# Minibinder changes against a bacterial AIG2-like protein

The target is a bacterial gamma-glutamylcyclotransferase AIG2-like domain-containing protein.

Target sequence: MADPPLDGLDDVLHLVAAANAARRAGAHDDEAERRLELRFGTSRTLAVYGTLAPGRSNHHVVAPLGGTWTHGVVEGDLFPVGWGAIQGYPAFLPRSGGPDVAVHVLTSPRLPHAWPELDRFEGAEYRRLLIPVYEPDTASARRLSTVANLYAAADAAPETP

Starting binder: ERKFSEYSEQNRKAIMKIFLKNFKRNMEQYKDDPEMRKVYYGKFAENLGEMVPSLAEEIEELRELAEKGDLEGFEKLMIKLAEKLAS

Structure prediction before any mutation:
């Protein structure tokens, strides 16, 4: 039986929230994850705001995966910890409707086999969550580009306005 | 931009876990370079003092340890403070 189409942003946001609630609990919401995978290829998609990005100090970790890089925006709080981006790893805290944070988005067929190593590299202080990625530079309406995996502060709960 | 004090208690702890990770990585990266350790330790103390103003006395103690070259004492105190805030 084919799933109903994801008709709007609200449907996507509900599935993302469900998938992430399960991930935060150390579980997996198979149905939410499957529906997001079918539309967005989430298992092949990584958004980065930190040292893994092109030109940054740890880009070599993802460079062998090849694929394509695009630009995007995620919503949340990017808290710089330490003396800046060169030596520190920022804390990202997802918040729908929060400030825009620029990301680079990697799409690669090699990502599904790389997640265990990436999880190990990022460490226990981060958790891999799903996040809506919006098109950059939209003057009028926020437009969904894709849904990606992103490493956020591990024990963070969603902040409310 | 949101100040550290404006986050929930749970999210402040999550931020502090990353602060501690960054400090420990810096300790290892510059373990054989005491001048760079002193420079970066000063930056970590400054950042912690801005995040948690109630630690002003502890931040002064950190500065004094760095000034007299007691970098191991600095490390012990910084880790103690950060672990307490992250727990």
């Amino acid at each position: 039986m084919a799933d109903p189409p994801l008709d709007g942003l609200d449907d996507v946001l509900h599935l993302v929230a469900a998938a992430n609630a399960a991930r935060r609990a150390g579980a997996h919401d198979d149905e939410a994850e499957r529906r997001l995978e079918l539309r967005f290829g989430t298992s092949r998609t990584l958004a980065v705001y930190g040292t893994l990005a092109p030109g940054r100090s740890n880009h070599h970790v993802v460079a062998p995966l090849g694929g394509t890089w695009t630009h995007g925006v995620v919503e949340g709080d990017l808290f710089p910890v330490g003396w800046g981006a060169i030596q520190g790893y920022p804390a990202f805290l997802p918040r729908s409707g929060g400030p825009d944070v620029a990301v680079h988005v990697l799409t690669s067929p090699r990502l599904p086999h790389a997640w265990p190593e990436l999880d190990r590299f990022e460490g226990a202080e981060y958790r891999r969550l799903l996040i809506p990625v919006y098109e950059p530079d939209t003057a009028s309406a926020r437009r969904l580009s894709t849904v990606a995996n992103l490493y956020a502060a591990a024990d963070a709960a969603p902040e409310t306005p | 931009e949101r100040k550290f004090s404006e986050y929930s208690e749970q999210n402040r702890k999550a931020i502090m876990k990353i602060f501690l990770k960054n400090f420990k990585r810096n300790m290892e990266q510059y373990k054989d370079d005491p001048e760079m350790r002193k420079v970066y330790y000063g930056k970590f103390a400054e950042n912690l003092g801005e995040m948690v103003p109630s630690l002003a006395e502890e931040i002064e103690e950190l500065r004094e340890l760095a000034e007299k070259g007691d970098l191991e004492g600095f490390e012990k105190l910084m880790i103690k403070l950060a672990e307490k805030l992250a727990s």

All structures and outcomes here are computed predictions, not measurements.

## Step 1: Y7→R + N22→V

With Y7→R + N22→V, the binder scores below the starting design, which remains the incumbent. The binder's loop residue Y7 lies against target D77, F79, L93 and E159, while its N22, in helix 1, hydrogen-bonds to the backbone of target V81 and Y89. The variant has no reliable pose. Arginine gives up the ring and valine cannot make those side-chain bonds, so either could be responsible.

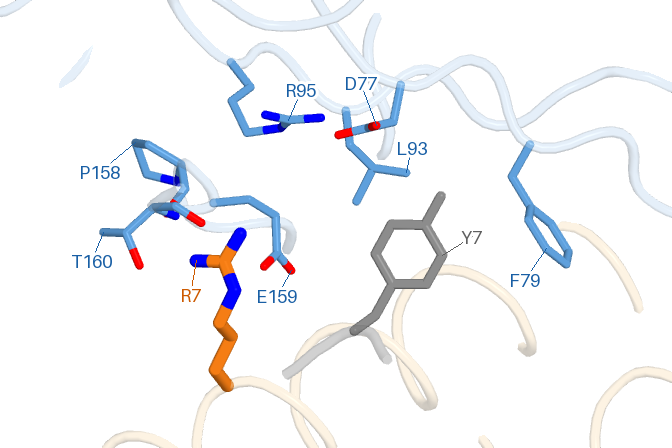
Y7→R overlaid on the earlier pose, with the old side chain gray, the new one orange and target residues, including D77, F79 and L93, blue. Each close-up shows one of several predicted models, with close polar atoms joined by dashes; some don't hold up in repeat predictions, and the text doesn't count them.

## Step 2: Y40→L

Y40→L scores about level with the incumbent and is not kept. Tyrosine and leucine both touch target W83 from helix 2, suggesting that a nonpolar side chain suffices in this design. Elsewhere, binder R2 gains a salt bridge to target D77, while binder Y7 and N22 lose some packing.

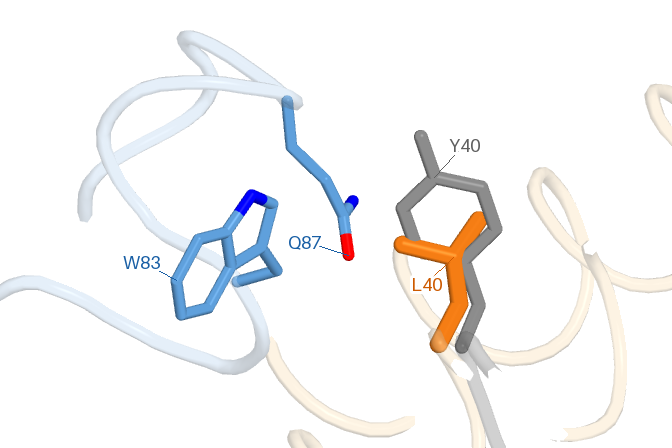
Y40→L beside target W83 and Q87.

## Step 3: Y7→I + A14→K

Y7→I + A14→K is predicted to bind far more weakly than the incumbent. Isoleucine removes the binder's ring from target F79 and L93, and lysine puts a long chain where a small helix 1 alanine meets target D155 and A156. Lost packing and crowding are both plausible, but the model cannot place the variant with confidence.

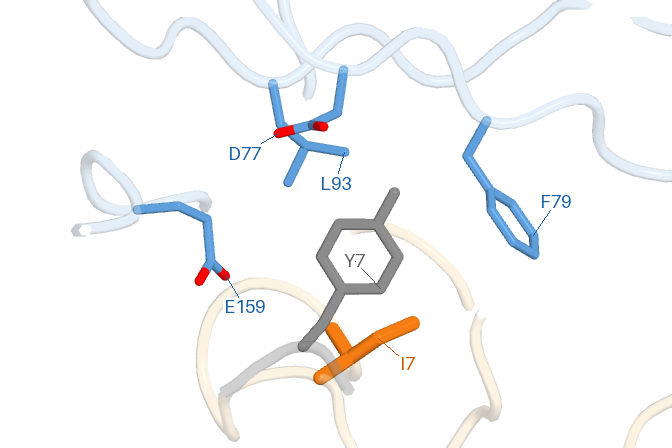
Y7→I superposed on the earlier pose, with target D77, F79, L93 and E159.

## Step 4: I15→N + M51→F

The pair I15→N + M51→F is far inferior by the score. In the incumbent, I15 from helix 1 and M51 from helix 2 converge on target F79, with I15 also reaching target L93. No dependable pose emerges. Asparagine may bury a polar amide in this hydrophobic patch, and rigid phenylalanine may fit less easily than methionine.

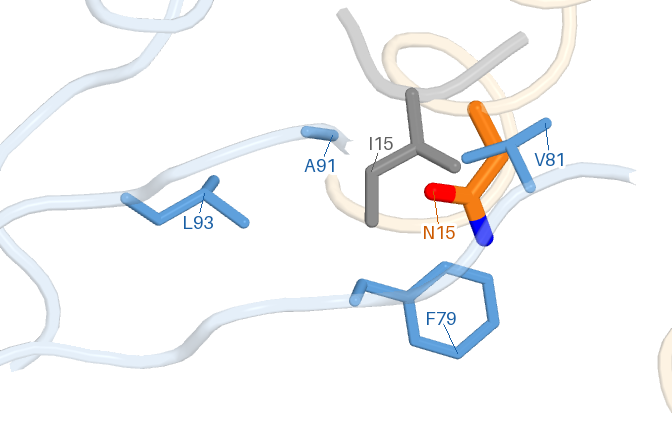
I15→N laid onto the earlier pose, among target F79, V81, A91 and L93.

## Step 5: R2→W + N11→F

By the model, R2→W + N11→F makes the design much less likely to bind. Binder R2 forms a salt bridge with target E159, and binder N11, in helix 1, hydrogen-bonds to that same glutamate and the backbone of target A157. The aromatic replacements probably dismantle this polar network, although their positions are uncertain.

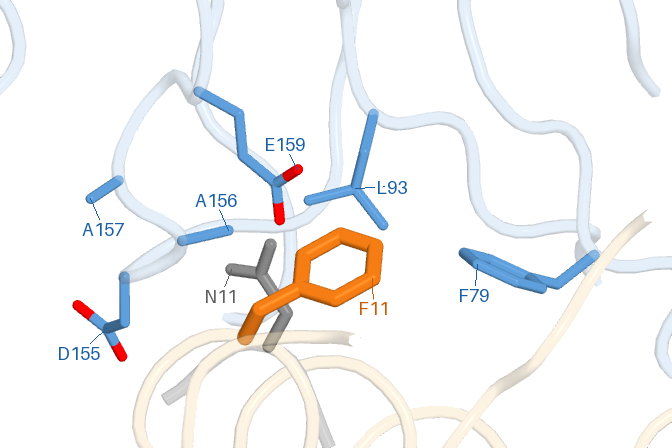
N11→F with target L93, A156, A157 and E159.

## Step 6: Y7→A + N47→Y

Y7→A + N47→Y scores below the incumbent. Binder A7 only grazes target E159, abandoning D77, F79 and L93, and binder F4 also leaves F79. In helix 2, Y47 rests on target W83 in place of asparagine's hydrogen bond to the G82 backbone. The new contacts apparently do not repay these losses.

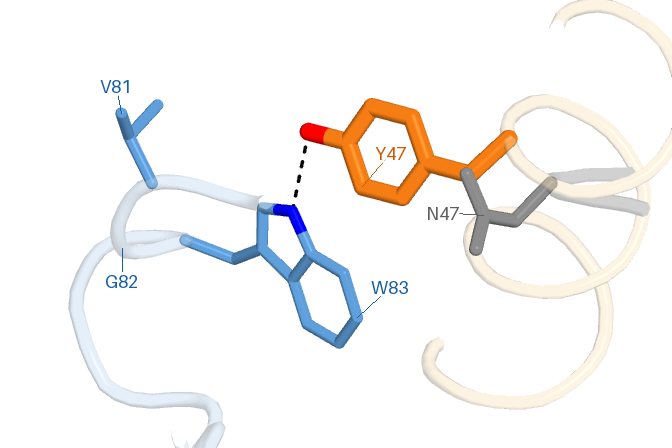
N47→Y next to target V81, G82 and W83.

## Step 7: K21→M + K43→E

K21→M + K43→E is superior by the score and becomes the incumbent. In helix 1, binder K21 has a salt bridge to target E125 and a hydrogen bond to the E122 backbone; M21 instead nestles against target Y89, E125 and Y126. In helix 2, lysine's packing on target W83 gives way to glancing contact from E43. Methionine plausibly suits the tyrosine rings better than a charged group does, but neither change is tested alone.

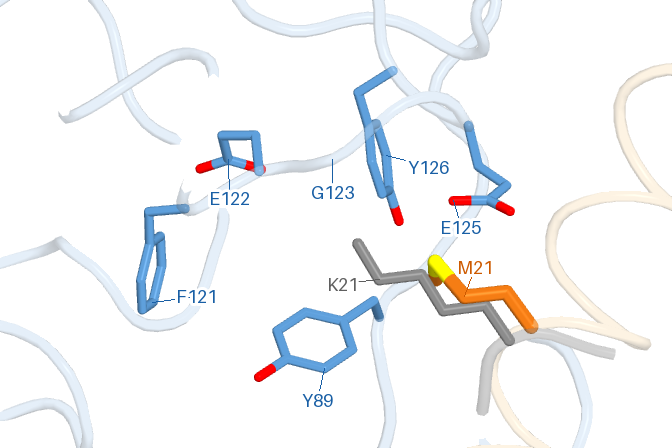
K21→M among target Y89, E122, E125 and Y126.

## Step 8: Y7→F + N26→W + N47→Q

The design with Y7→F + N26→W + N47→Q is predicted to bind more tightly, and all three changes carry forward. Binder F7 keeps a ring on target D77 and F79 and recovers the L93 contact lost in step 7. Position 26, in helix 1, switches from target W83 to I86. The longer Q47 retains the hydrogen bond to the target backbone at G82, adds one at P80 and lies against W83. Any of these could contribute.

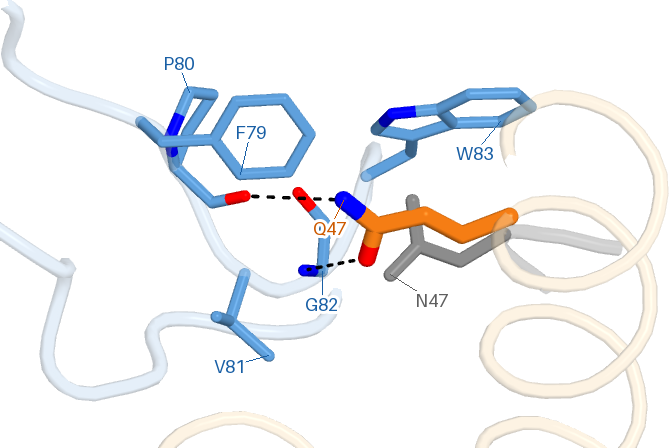
N47→Q along target P80, V81, G82 and W83.

## Step 9: Y40→M + Q47→I

Y40→M + Q47→I scores far below the new incumbent. Binder M40 preserves contact with target I86 and adds A85. Binder I47 touches target G82 and W83 but cannot supply glutamine's hydrogen bonds to the P80 and G82 backbone. That loss seems the likelier cause, since position 40 tolerates leucine in step 2, albeit in an earlier design.

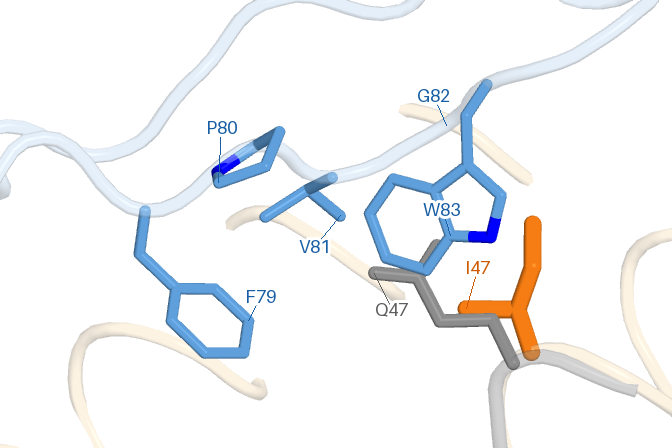
Q47→I facing target P80, G82 and W83.

## Step 10: I18→R + F19→E + F44→Y

Binding is predicted to be much weaker with I18→R + F19→E + F44→Y. In the incumbent, I18 sits on target A91, Y126 and A153, neighboring F19 brushes target V81, and F44 in helix 2 meets target I86. The variant's placement is unreliable, but bringing charges to this largely nonpolar surface is probably costly.

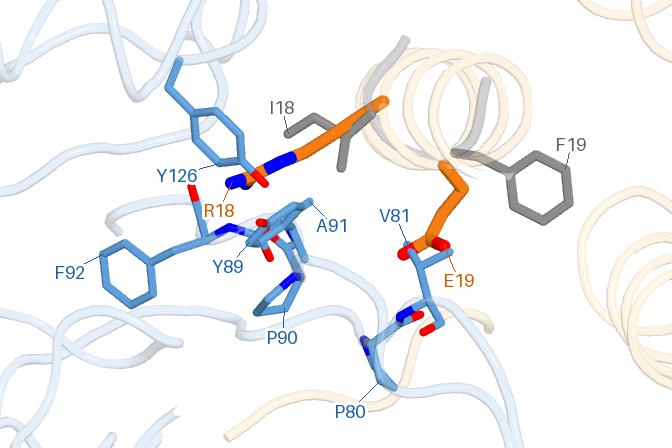
I18→R + F19→E overlaid on the earlier pose, near target V81, A91 and Y126.

## Step 11: F7→L + F19→I

By the score, F7→L + F19→I is far inferior. Binder L7 still reaches target F79 and L93 but trades D77 for E159, and I19, like phenylalanine, hardly meets target V81. Binder R2 loses its salt bridge to D77, and binder F4 comes off F79. The ring at 7 may organize the binder's loop, while F19 might support its fold.

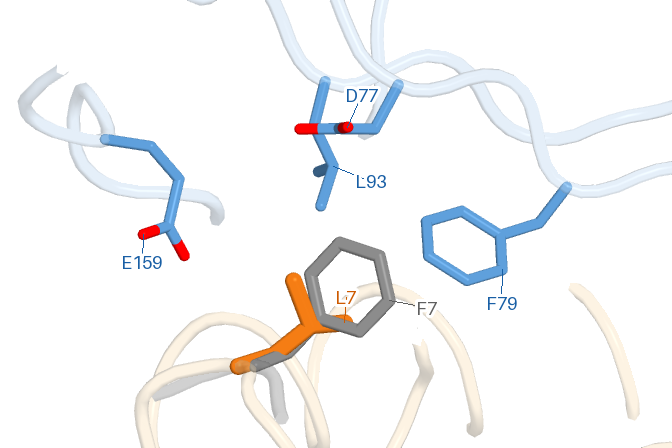
F7→L with target D77, F79, L93 and E159.

## Step 12: R2→H + N11→M + F19→W

The model rates R2→H + N11→M + F19→W much less likely to bind and settles on no clear pose. Histidine, shorter and mostly neutral, is unlikely to keep binder R2's salt bridges to target D77 and E159. Methionine lacks the amide that links binder N11 to target A157 and E159. Tryptophan adds bulk near target V81, which may also matter.

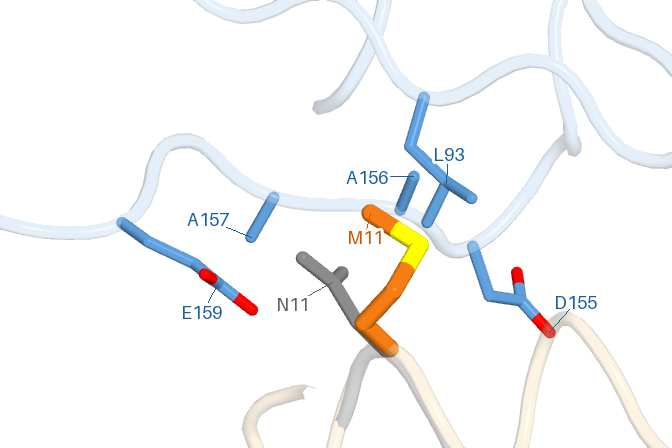
N11→M placed on the earlier pose, beside target L93, A157 and E159.

## Step 13: W26→Y

W26→Y scores above the incumbent and replaces it. Binder Y26 keeps tryptophan's packing against target I86 and adds a hydrogen bond to the backbone of target Q87. The gain belongs to this single change, probably because tyrosine offers both a ring and a well-placed hydroxyl to the target loop.

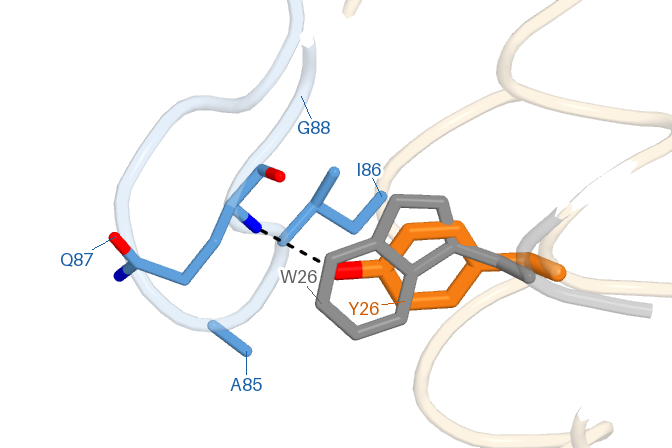
W26→Y against target A85, I86, Q87 and G88.

## Step 14: S8→Q + I18→V + F44→H

Together, S8→Q + I18→V + F44→H score far below the incumbent. Binder S8 hydrogen-bonds to target E159, I18 covers target A91, Y126 and A153, and F44 touches target I86. Without a trustworthy pose, the causes are conjecture: glutamine may be too long, valine too short, or histidine too polar.

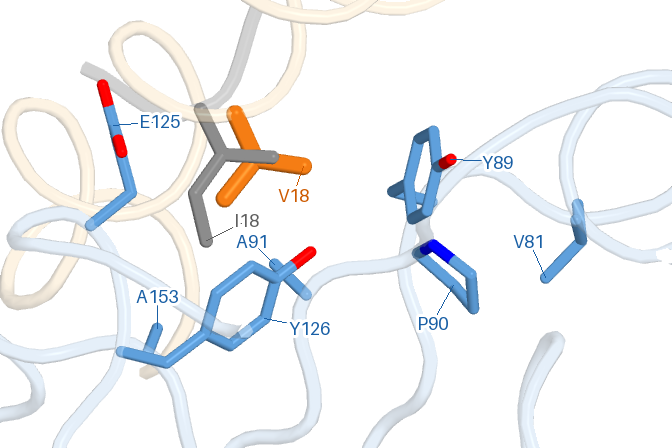
I18→V amid target V81, A91, Y126 and A153.

## Step 15: S5→K + E46→F

S5→K + E46→F is predicted to bind much more weakly. Binder loop position 5 has no lasting target contact before or after, and F46 in helix 2 loses glutamate's contact with target W83. Other losses include binder E43's hydrogen bond to the backbone of target A85. These contacts do not fully explain so large a drop.

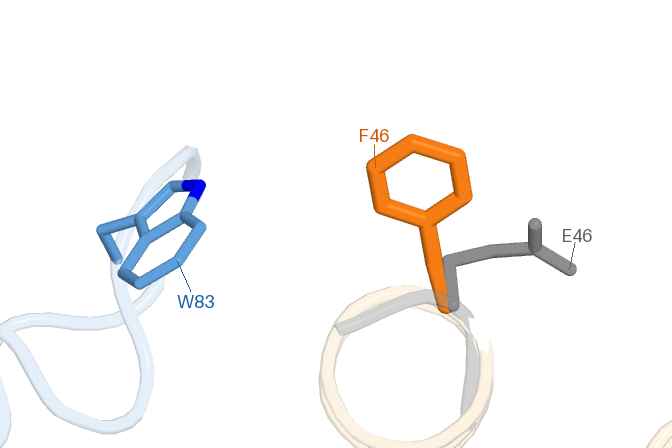
E46→F and target W83.

## Step 16: R2→F

On its own, R2→F is inferior by the score. Binder R2 forms salt bridges with target D77 and E159, despite lying near the positive target R95. Phenylalanine leans on R95 and forfeits those bridges, so attraction to the acids appears to outweigh the nearby repulsion.

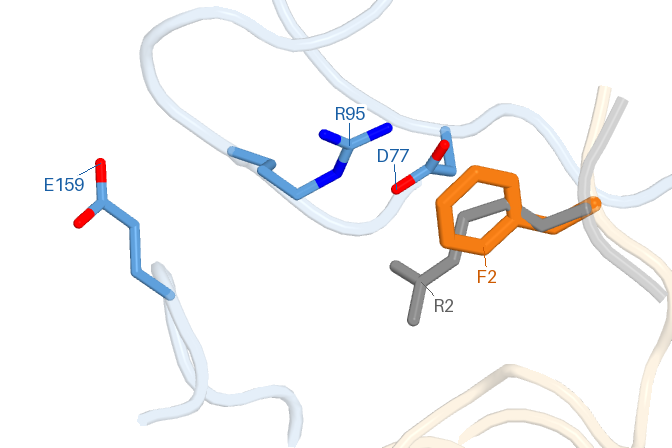
R2→F near target D77, R95 and E159.

## Step 17: F7→Q + N11→S

With F7→Q + N11→S, the design is far less likely to bind, by the model, and its pose is unresolved. Glutamine removes the binder's ring from target F79 and L93, while serine may be too short to link target A157 and E159 as asparagine does. Their effects cannot be separated.

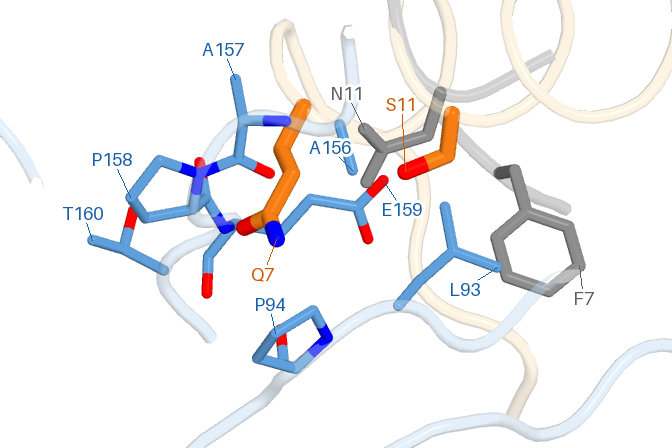
F7→Q + N11→S superposed on the earlier pose, with target L93, A157 and E159.

## Step 18: N11→Y + F19→M + F44→T

N11→Y + F19→M + F44→T scores far below the incumbent. Binder Y11 keeps contact with target L93 but loses the hydrogen bonds to A157 and E159, and nearby binder A14 leaves target D155 and A156. Binder M19 now rests on target V81, whereas T44 no longer reaches target I86. The losses at 11 and 44 probably outweigh the added packing.

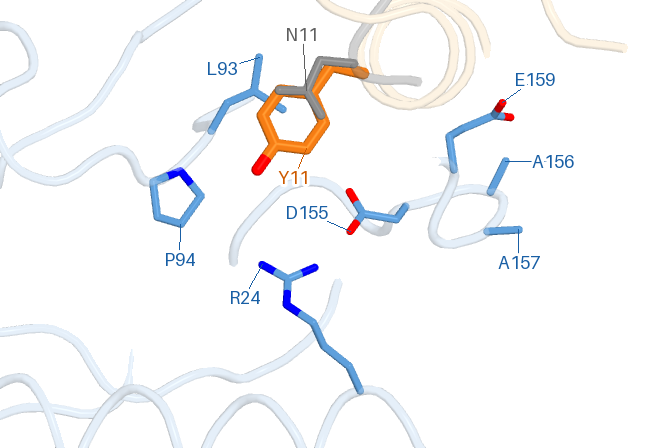
N11→Y beside target L93, D155, A156, A157 and E159.

## Final design

The best design is the incumbent from step 13, carrying Y7→F + K21→M + N26→Y + K43→E + N47→Q. It scores far above the start, and its interface is confidently predicted.

Final binder: ERKFSEFSEQNRKAIMKIFLMNFKRYMEQYKDDPEMRKVYYGEFAEQLGEMVPSLAEEIEELRELAEKGDLEGFEKLMIKLAEKLAS

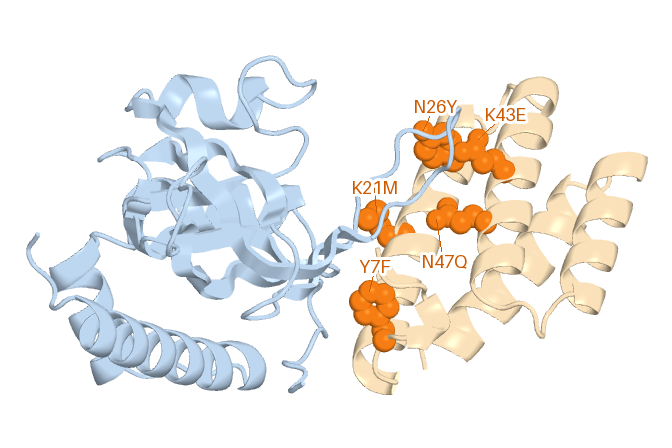
The whole final complex, with the target pale blue, the binder pale orange and side chains that differ from the start as orange spheres.

## What the predictions favor

The predictions favor hydrophobic cover for target F79 and L93, with an aromatic ring at binder position 7 and I15 beside it, joined on F79 by binder F4 and M51. Along helix 1, they favor I18 against target A91, Y126 and A153, and methionine at 21 against target Y89 and Y126.

Around target D77, A157 and E159, they favor polar partners: arginine at binder position 2, serine at 8 and asparagine at 11. The target loop from P80 to Y89 offers backbone hydrogen bonds, taken up by binder N22, Y26, E43 and Q47, while binder F44 meets its I86.

The model disfavors designs that remove the ring at 7, replace N11 or F19, put polar or charged groups at 15 or 18, or substitute nonpolar side chains at 2, 22, 46 or 47. Most of these preferences are inferred from combined changes or contacts. Only the advantages of tyrosine over tryptophan at 26 and arginine over phenylalanine at 2, and the early tolerance of leucine at 40, rest on single changes.